How does an antibody hold on to a helical surface where acids and bases sit side by side? That is the problem posed by this site on a Dabb family protein from Mycetocola, shown here perhaps as just one domain. Glutamates and an aspartate lie among lysines and arginines, so a charge that suits one neighbor may repel the next. Between them are small greasy footholds: alanine, valine, leucine, proline, the face of a tyrosine. A binder has to use those footholds and satisfy the polar groups around them.

Every structure and every outcome here is computed, not measured, and a real experiment might disagree about how any change affects binding.

Here is the target: MTVRHFVTWKLAAEDAATRAADAEGIRTNLEALVGVVPGLRALSVHANTLYPENNWDIILESELDDAEALAAYQVHPEHLKVVEYVKPRVTERASIDFAV

And the starting antibody, heavy and light variable domains: VH: EVKLHQSGAELVNPGASVKISCKAPGYTLGDDLREWVKQRPGHGLEWIGEIFPEYGVTNYNEKFKDKATFTADTSSNTAYMQLSSLTSDDSAVYYCAKDLLQYWGQGTTVTVSS VL: DIELTQSPSSMYASLGERVTITCKASQDVKYMFNWFQQKPGKSPKTLIYHADTLADGVPSRFSGSGSGQDYSLIISSLEFEDMGIYYCLQSFGTPSTFGGGTKLELK

In silico complex, binder last:
């Protein structure tokens, strides 16, 4: 069963230019995992464009082959490297995973 | 500011092994990525590999996969690199680093007697 | 492996001069790009990380720029303490790789 993996973050930076740069860096690094991590079918990252005072800042949408592929993705060295890049640029994280 | 502290210089015989330690301050949550780099005059810097202690995951530069072994002790915030079957080519300064090579230890000089 | 071609390999410059060091990657490294300085007998000191972010405690005369494959380190006005060897590095690909270095000497 295909698994959908969603993650949302709040950015740490306060100024608009740094926030935009951090969002772009997070997006390009996460999206580059497709074709590198086995079982990762698709991954895209989007910046929030509406209701900035109420909404979180960025969201990851991804699709994996199955639950086993999601587990392997979580600990894949290339994904862990991206996690190290993301950590100092965000303050909060939330996620939802479900099978389809 | 992150300060990584490495074990001291080593003078060793060919064929021996050496284990270098790299301790991070307790406030840095010692589960974080640790990386290792070799520096020799005339050969520049070479990334040896990394360990993610929280997950027990290691990732080696193919060039060093039969030379280096990484371990970690998360309770003491200390990562280790063991170099085996030492030759004169292994004489170098070895650095540990973290946060994608942003913070560097002071280096450990290994000298293999020829 | 991602190759980094750093230029120049050495240079002489005068106090107060603007210095530019460049580094070209063999592929896009997605801003995972640092500059560091190393003085003789000393460990690396990071100057710039994430292509353009100044590291804590580094003088504001240092700046970085670039994206994709092309990155630059700029010293706006050279000072005595800026002598040493400068390196670029990328941590996007595995293995992480380093430029060949730029030895900066005062004229």
């Amino acid at each position: 069963m295909t698994v959908r993996h969603f993650v949302t973050w709040k950015l740490a930076a306060e100024d608009a230019a740094t926030r935009a740069a951090d969002a772009e860096g997070i997006r390009t690094n996460l999206e580059a995992l497709v074709g590198v991590v086995p079982g990762l079918r698709a991954l895209s990252v989007h910046a929030n464009t509406l209701y900035p005072e109420n909404n979180w800042d960025i969201i990851l949408e991804s699709e994996l082959d199955d639950a086993e592929a999601l587990a392997a993705y979580q600990v894949h060295p290339e994904h862990l490297k991206v996690v190290e890049y993301v950590k100092p640029r965000v303050t909060e994280r939330a996620s939802i995973d479900f099978a389809v | 500011e992150v300060k990584l502290h490495q074990s001291g210089a080593e003078l060793v015989n060919p064929g021996a092994s050496v284990k270098i330690s790299c301790k991070a301050p307790g406030y840095t949550l010692g589960d974080d990525l640790r990386e290792w780099v070799k520096q020799r005059p005339g050969h520049g810097l070479e990334w040896i590999g990394e360990i993610f202690p929280e997950y027990g995951v290691t990732n080696y530069n193919e060039k060093f996969k039969d030379k280096a072994t990484f371990t970690a002790d998360t309770s003491s915030n200390t990562a280790y690199m063991q170099l085996s079957s030492l030759t004169s080519d292994d004489s170098a300064v070895y650095y540990c680093a973290k946060d994608l090579l942003q913070y560097w230890g002071q280096g450990t000089t290994v000298t293999v007697s020829s | 492996d991602i190759e980094l071609t750093q230029s120049p390999s050495s240079m002489y410059a005068s106090l107060g001069e603007r210095v530019t060091i460049t580094c070209k990657a063999s592929q896009d490294v997605k801003y995972m790009f640092n500059w560091f300085q190393q003085k003789p007998g000393k460990s690396p000191k990071t100057l710039i990380y994430h292509a353009d972010t100044l590291a804590d405690g580094v003088p504001s005369r240092f700046s970085g720029s670039g994206s994709g494959q092309d990155y630059s380190l700029i010293i706006s006005s050279l000072e005595f303490e800026d002598m040493g060897i400068y390196y670029c590095l990328q941590s996007f690909g595995t293995p992480s790789t380093f430029g060949g270095g730029t030895k900066l000497e005062l004229k």

Residues are counted straight along each chain, so these are not standard antibody numbers.

In the starting model, heavy-chain Phe52, Tyr55 and Val57 rest on target Leu80, and heavy Asn59 sits against target Pro77. Heavy Leu100 covers target Lys81, Glu84 and Tyr85. On the other side, light His50 meets target Tyr85 and Arg89, light Phe92 covers target Ala32, and light Thr94 hydrogen-bonds to target Glu78 and Lys81. This is our first incumbent, the design to beat.

The first design changes heavy asparagine 59 to tyrosine. This residue is in the second heavy loop, and the asparagine lies against target Pro77. Predicted affinity falls, and by a lot. The model no longer settles on a reliable placement, so there are no new contacts to read. Perhaps the much larger ring is simply too bulky here. The incumbent stays.

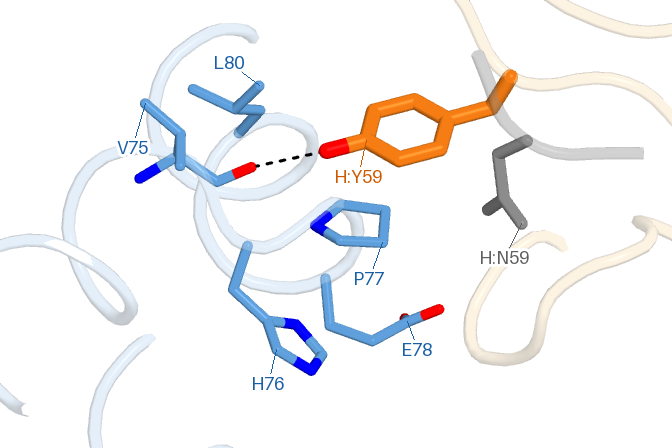
Heavy asparagine 59 (gray) and its tyrosine replacement (orange) near target Val75, His76, Pro77, Glu78 and Leu80 (blue). Each close-up shows one of several predicted models, with close polar atoms joined by dashes; the discussion ignores those that don't recur across predictions.

Next, over to the third light loop: light phenylalanine 92 to aspartate. The phenylalanine covers target Ala32, a small nonpolar patch. Swap an aromatic ring for a negative charge, and what would you expect? Predicted affinity hardly moves, and the incumbent keeps its place. The aspartate only grazes target Asn29, Glu78 and Lys81. Around it, light Lys30 now contacts target Asn29 and light Tyr31 reaches target Gly25, while heavy Leu100 lets go of target Tyr85 and light Ser91 loses its backbone hydrogen bond to target Lys81. Those gains and losses may roughly cancel.

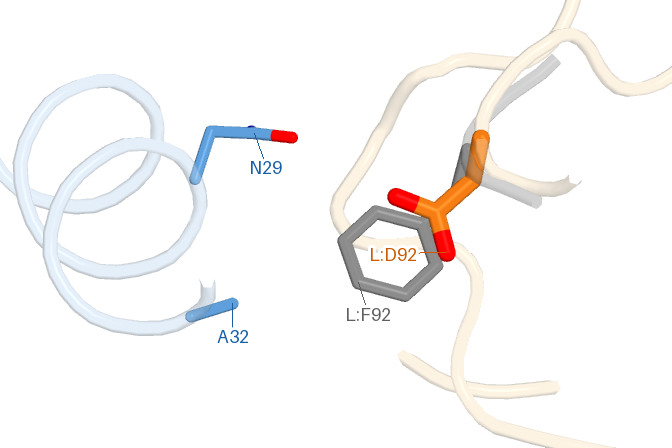
Light phenylalanine 92 to aspartate, with target Asn29 and Ala32.

Two residues along is light threonine 94, and this design mutates it to tyrosine. The threonine is small and polar, hydrogen-bonding to target Glu78 and Lys81. With tyrosine there, predicted affinity falls, a plain loss rather than a collapse. The modelled placement becomes unreliable, so the fate of those hydrogen bonds can't be read. Size is a fair suspect, since tyrosine still carries a hydroxyl. We go back to the incumbent.

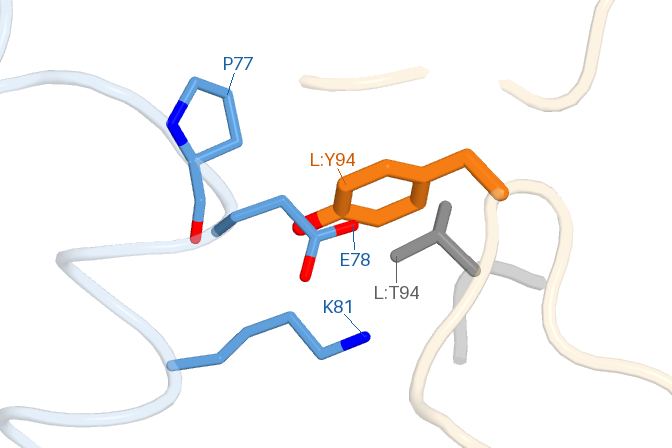
Light threonine 94 to tyrosine, with target Pro77, Glu78 and Lys81.

Same position, same incumbent, a different ring: light threonine 94 to phenylalanine. Again the threonine starts with its hydrogen bonds to target Glu78 and Lys81. This time the fall in predicted affinity is large, and once more no dependable placement emerges. Phenylalanine is bulky like tyrosine but has no polar group on its side chain to offer the charged neighbors, which may be why it fares worse. The threonine remains.

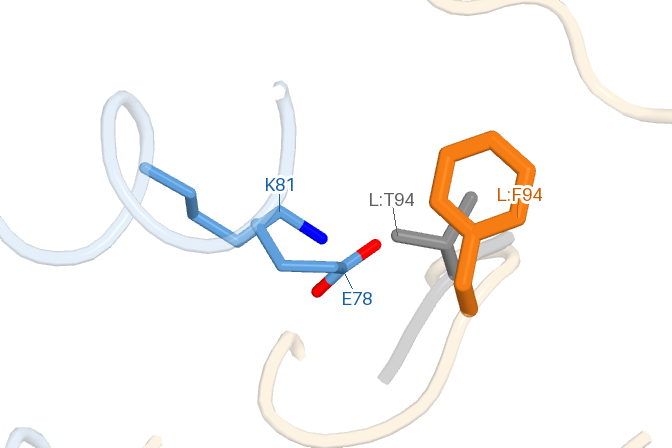
Light threonine 94 to phenylalanine, laid onto the earlier design's pose, with target Glu78 and Lys81.

Now two mutations together in the light chain: methionine 32 to isoleucine and phenylalanine 92 to histidine. The methionine touches target Asn29, Lys81 and Tyr85; the phenylalanine, as before, covers target Ala32. The pair leaves predicted affinity about level, so neither is carried forward. Isoleucine keeps target Asn29 and Tyr85 but loses Lys81. Histidine trades Ala32 for a hydrogen bond to target Asn29. Nearby, light Lys30 picks up target Thr28 and light Tyr31 picks up target Gly25. One kind of contact may be standing in for another, though the pair can't tell us what each mutation does alone.

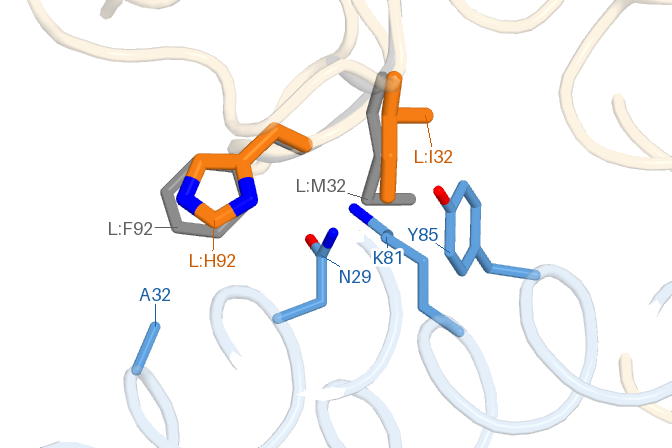
Light methionine 32 to isoleucine and phenylalanine 92 to histidine, with target Asn29, Ala32, Lys81 and Tyr85.

We move to the second light loop, where threonine 53 becomes asparagine. The threonine has no lasting contact with the target. Predicted affinity rises, clearly, and this design becomes the new incumbent. The asparagine makes a light contact with target Arg89, and light Lys30 now also rests on target Thr28. A polar amide close to an arginine is a sensible match, and that may be part of the gain.

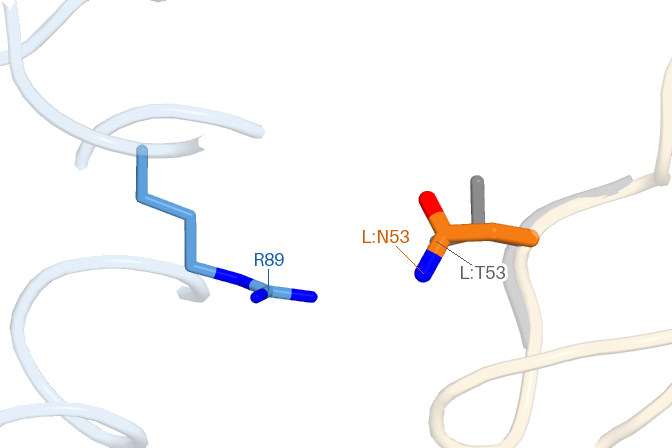
Light threonine 53 to asparagine, with target Arg89.

Right beside it, with Asn53 in place, light aspartate 52 changes to histidine. The aspartate, too, has no lasting target contact. Would you expect a residue like that to matter? Predicted affinity rises again, another clear step, and the incumbent now carries both His52 and Asn53. The histidine brushes target Ala21 and Asp22, and light Lys30 gains contact with target Ala32. One likely reason is charge: the mutation removes a negative group from the neighborhood of a target aspartate.

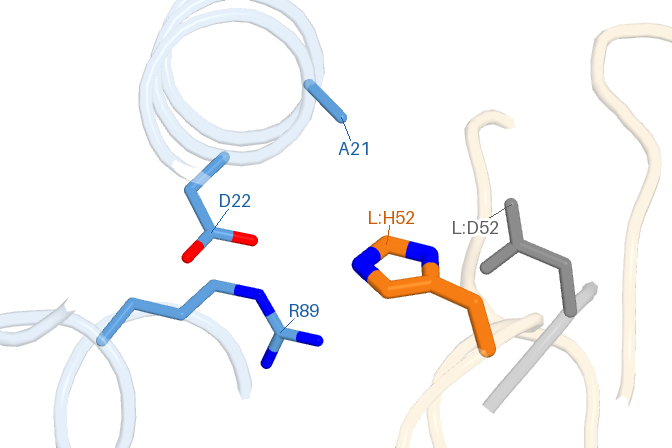
Light aspartate 52 to histidine, with target Ala21, Asp22 and Arg89.

The next design pairs a heavy mutation with a light one: heavy leucine 100 to tryptophan, and light asparagine 53 to glutamine. The leucine, in the third heavy loop, covers target Lys81, Glu84 and Tyr85. The asparagine by now hydrogen-bonds to target Arg89. Predicted affinity drops sharply, and neither new side chain has a placement we can trust. Tryptophan's extra bulk in a spot filled by leucine may be a problem, but glutamine changed at the same time, so the blame can't be divided. Leu100 and Asn53 both stay.

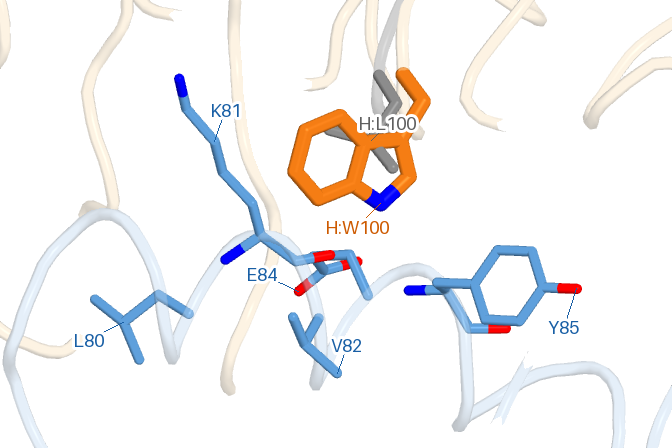
Heavy leucine 100 to tryptophan, made together with light asparagine 53 to glutamine, with target Leu80, Lys81, Val82, Glu84 and Tyr85.

Another pair, both in the second heavy loop: glutamate 50 to tryptophan and phenylalanine 52 to valine. The glutamate only grazes target Lys81, while the phenylalanine sits on target Leu80. Predicted affinity falls a long way, and the modelled placement is again unreliable. The pair takes away a negative charge near a lysine and shrinks a greasy surface over a leucine; either could hurt, and this design can't separate them. The incumbent is unchanged.

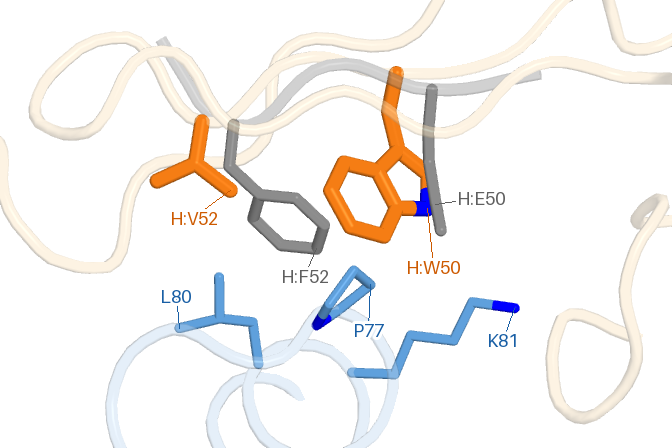
Heavy glutamate 50 to tryptophan and phenylalanine 52 to valine, with target Pro77, Leu80 and Lys81.

Back to the light chain for tyrosine 31 to lysine together with threonine 94 to asparagine. The tyrosine lies against target Glu24, Gly25 and Tyr85, and the threonine has its hydrogen bonds to target Glu78 and Lys81. Predicted affinity falls heavily, and the whole binder shifts on the target. Lys31 ends up without a lasting contact, and Asn94 only grazes target Glu78. Heavy Glu50 gains a salt bridge with target Lys81, and heavy Phe52 reaches target Pro77 and Lys81. Against that, heavy Tyr55 loses target Val75, heavy Val57 loses target Pro77 and heavy Leu100 loses target Glu84. The new contacts evidently don't make up for the old ones, but which mutation drives the shift is unknown. Neither is kept.

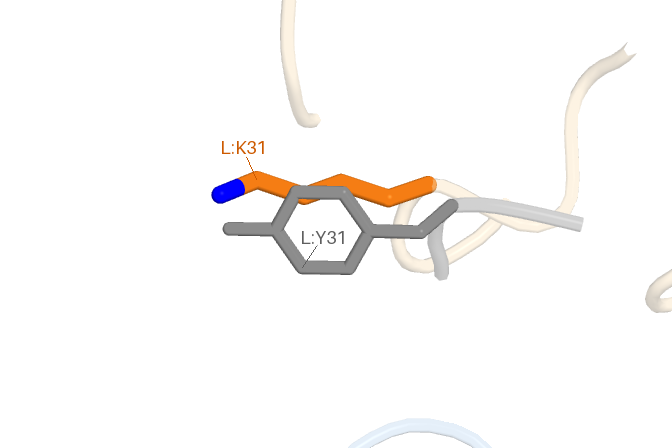
Light tyrosine 31 to lysine, with the old binder laid onto the new pose and no target residue close enough to be drawn.

Now heavy glycine 30 to asparagine, paired with light lysine 30 to arginine. Mind the chains: same number, different places. The heavy glycine has no lasting target contact. The light lysine lies along target Thr28, Asn29 and Ala32, and its backbone hydrogen-bonds to Asn29. Predicted affinity rises plainly, and both mutations join the incumbent. Yet the listed contacts are the same as before: light Arg30 repeats those of the lysine, and heavy Asn30 still has none. So the contacts don't explain the gain, nor do they say which mutation earns it.

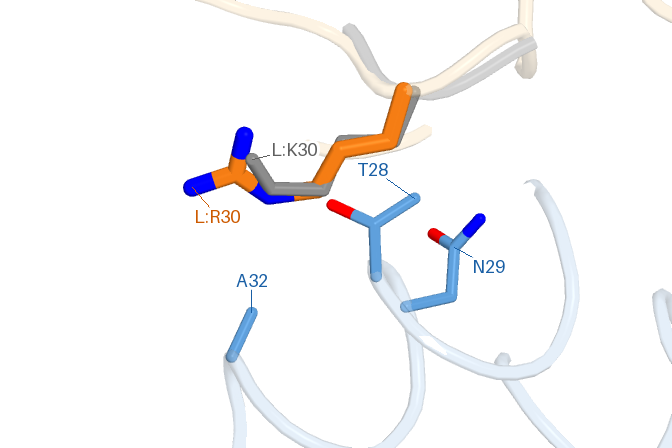
Light lysine 30 to arginine, made together with heavy glycine 30 to asparagine, with target Thr28, Asn29 and Ala32.

A small change next: heavy tyrosine 55 to phenylalanine, which removes a single hydroxyl. The tyrosine rests on target Val75 and Leu80. Predicted affinity stays about where it was, and so does the incumbent. Phenylalanine touches the same two residues. The ring probably does most of the work against these nonpolar side chains, with the hydroxyl adding little.

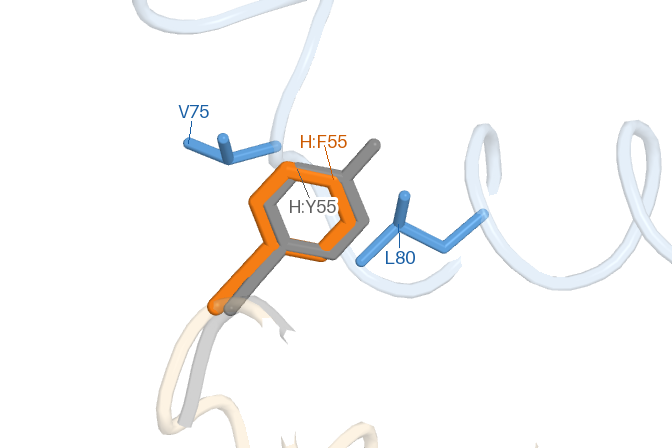
Heavy tyrosine 55 to phenylalanine, with target Val75 and Leu80.

Light arginine 30, newly arrived, now changes to leucine. The arginine spans target Thr28, Asn29 and Ala32, with its backbone bonded to Asn29. Predicted affinity falls steeply, and the model loses a dependable placement. Leucine has neither charge nor polarity, and this partly polar patch may need one or the other. Arg30 stays.

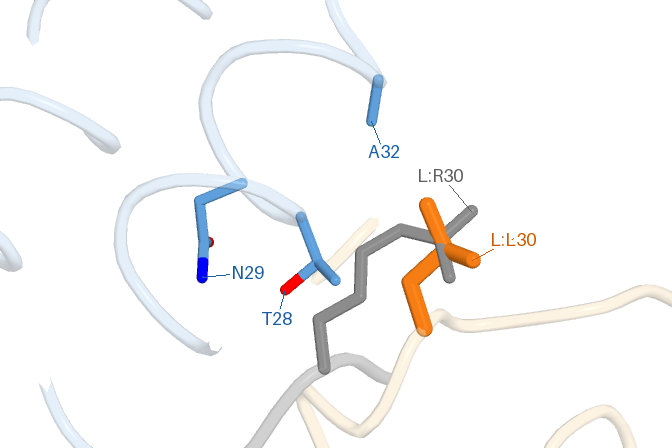
Light arginine 30 to leucine, with target Thr28, Asn29 and Ala32.

Further along the second light loop, alanine 55 becomes glutamate. The alanine has no lasting contact with the target. Predicted affinity is essentially unchanged, and the incumbent holds. The glutamate finds no lasting contact either, which fits a position that faces away from the action.

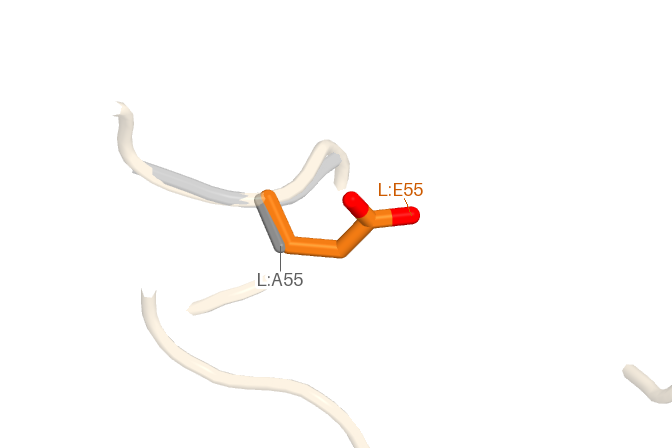
Light alanine 55 to glutamate, with no target residue close enough to be drawn.

In the first heavy loop, leucine 29 changes to isoleucine, a greasy side chain for another of the same size. The leucine doesn't contact the target. Predicted affinity neither rises nor falls to speak of, and the mutation isn't adopted. Isoleucine makes no contact either, so little change at the interface is expected.

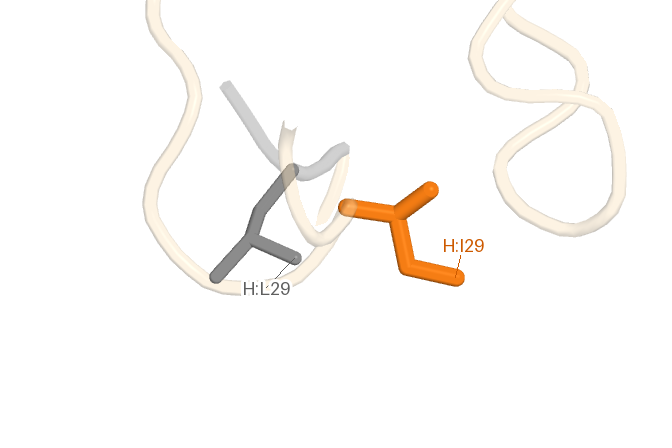
Heavy leucine 29 to isoleucine, with no target residue close enough to be drawn.

Then light histidine 50 to arginine. The histidine lies against target Tyr85 and Arg89 and hydrogen-bonds to Arg89. Predicted affinity falls dramatically. The new arginine still touches both residues, but the hydrogen bond is gone, and light Asn53 loses its own bond to target Arg89 as well. Two positive charges now sit close together, and their repulsion is the likely trouble. His50 stays.

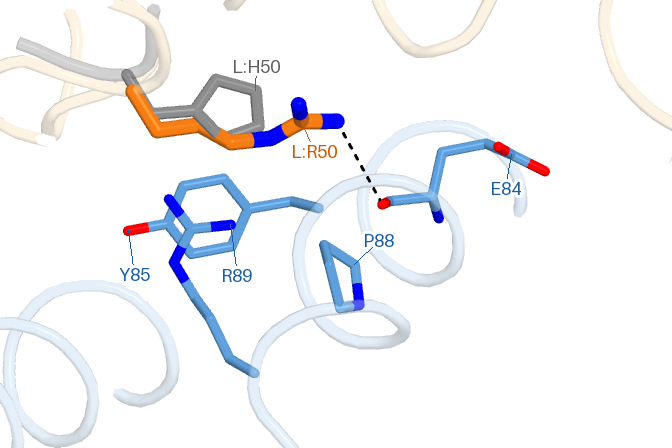
Light histidine 50 to arginine, with target Glu84, Tyr85, Pro88 and Arg89.

That leaves the design with heavy Asn30 and light Arg30, His52 and Asn53 as the best overall, its predicted affinity far above the starting antibody's: VH: EVKLHQSGAELVNPGASVKISCKAPGYTLNDDLREWVKQRPGHGLEWIGEIFPEYGVTNYNEKFKDKATFTADTSSNTAYMQLSSLTSDDSAVYYCAKDLLQYWGQGTTVTVSS VL: DIELTQSPSSMYASLGERVTITCKASQDVRYMFNWFQQKPGKSPKTLIYHAHNLADGVPSRFSGSGSGQDYSLIISSLEFEDMGIYYCLQSFGTPSTFGGGTKLELK

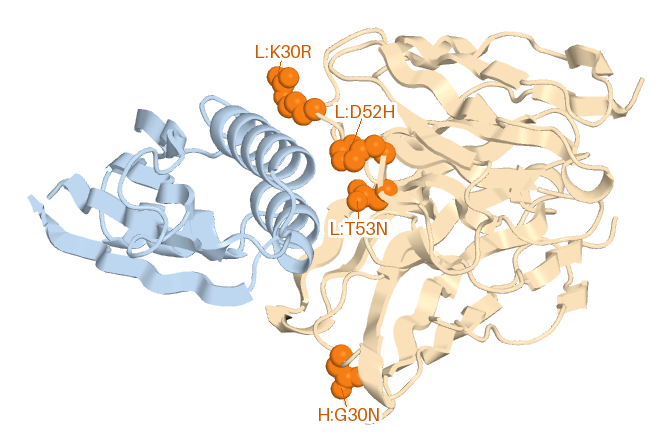
The whole final complex, target in pale blue and binder in pale orange, with the side chains that differ from the start as orange spheres.

So what does this target want from a binder, as far as the predictions go? Around target Val75, Pro77 and Leu80, they favor a nonpolar heavy-chain surface. An aromatic ring serves at heavy 55, with or without its hydroxyl, and heavy 59 favors asparagine over bulky tyrosine. Heavy Phe52 and Leu100 look worth keeping, though each was changed only alongside another residue.

Near target Arg89, the predictions favor polar side chains without added positive charge: histidine at light 50, asparagine at light 53. At light 52, close to target Asp22, histidine is favored over aspartate. Light 30 favors a long, positively charged side chain over leucine; arginine's edge over lysine is unproven, because heavy Asn30 came with it. Light 94 favors small, polar threonine over large rings, while asparagine there was seen only beside the change at light Tyr31.

Light 92 is forgiving: aspartate alone, or histidine alongside isoleucine 32, costs little. Above all, avoid forcing bulk into tight spots or placing like charges together. Heavy Asp32 and Asp99 still sit near target Glu84, and no design here changes either one, so whether they can be improved remains an open question.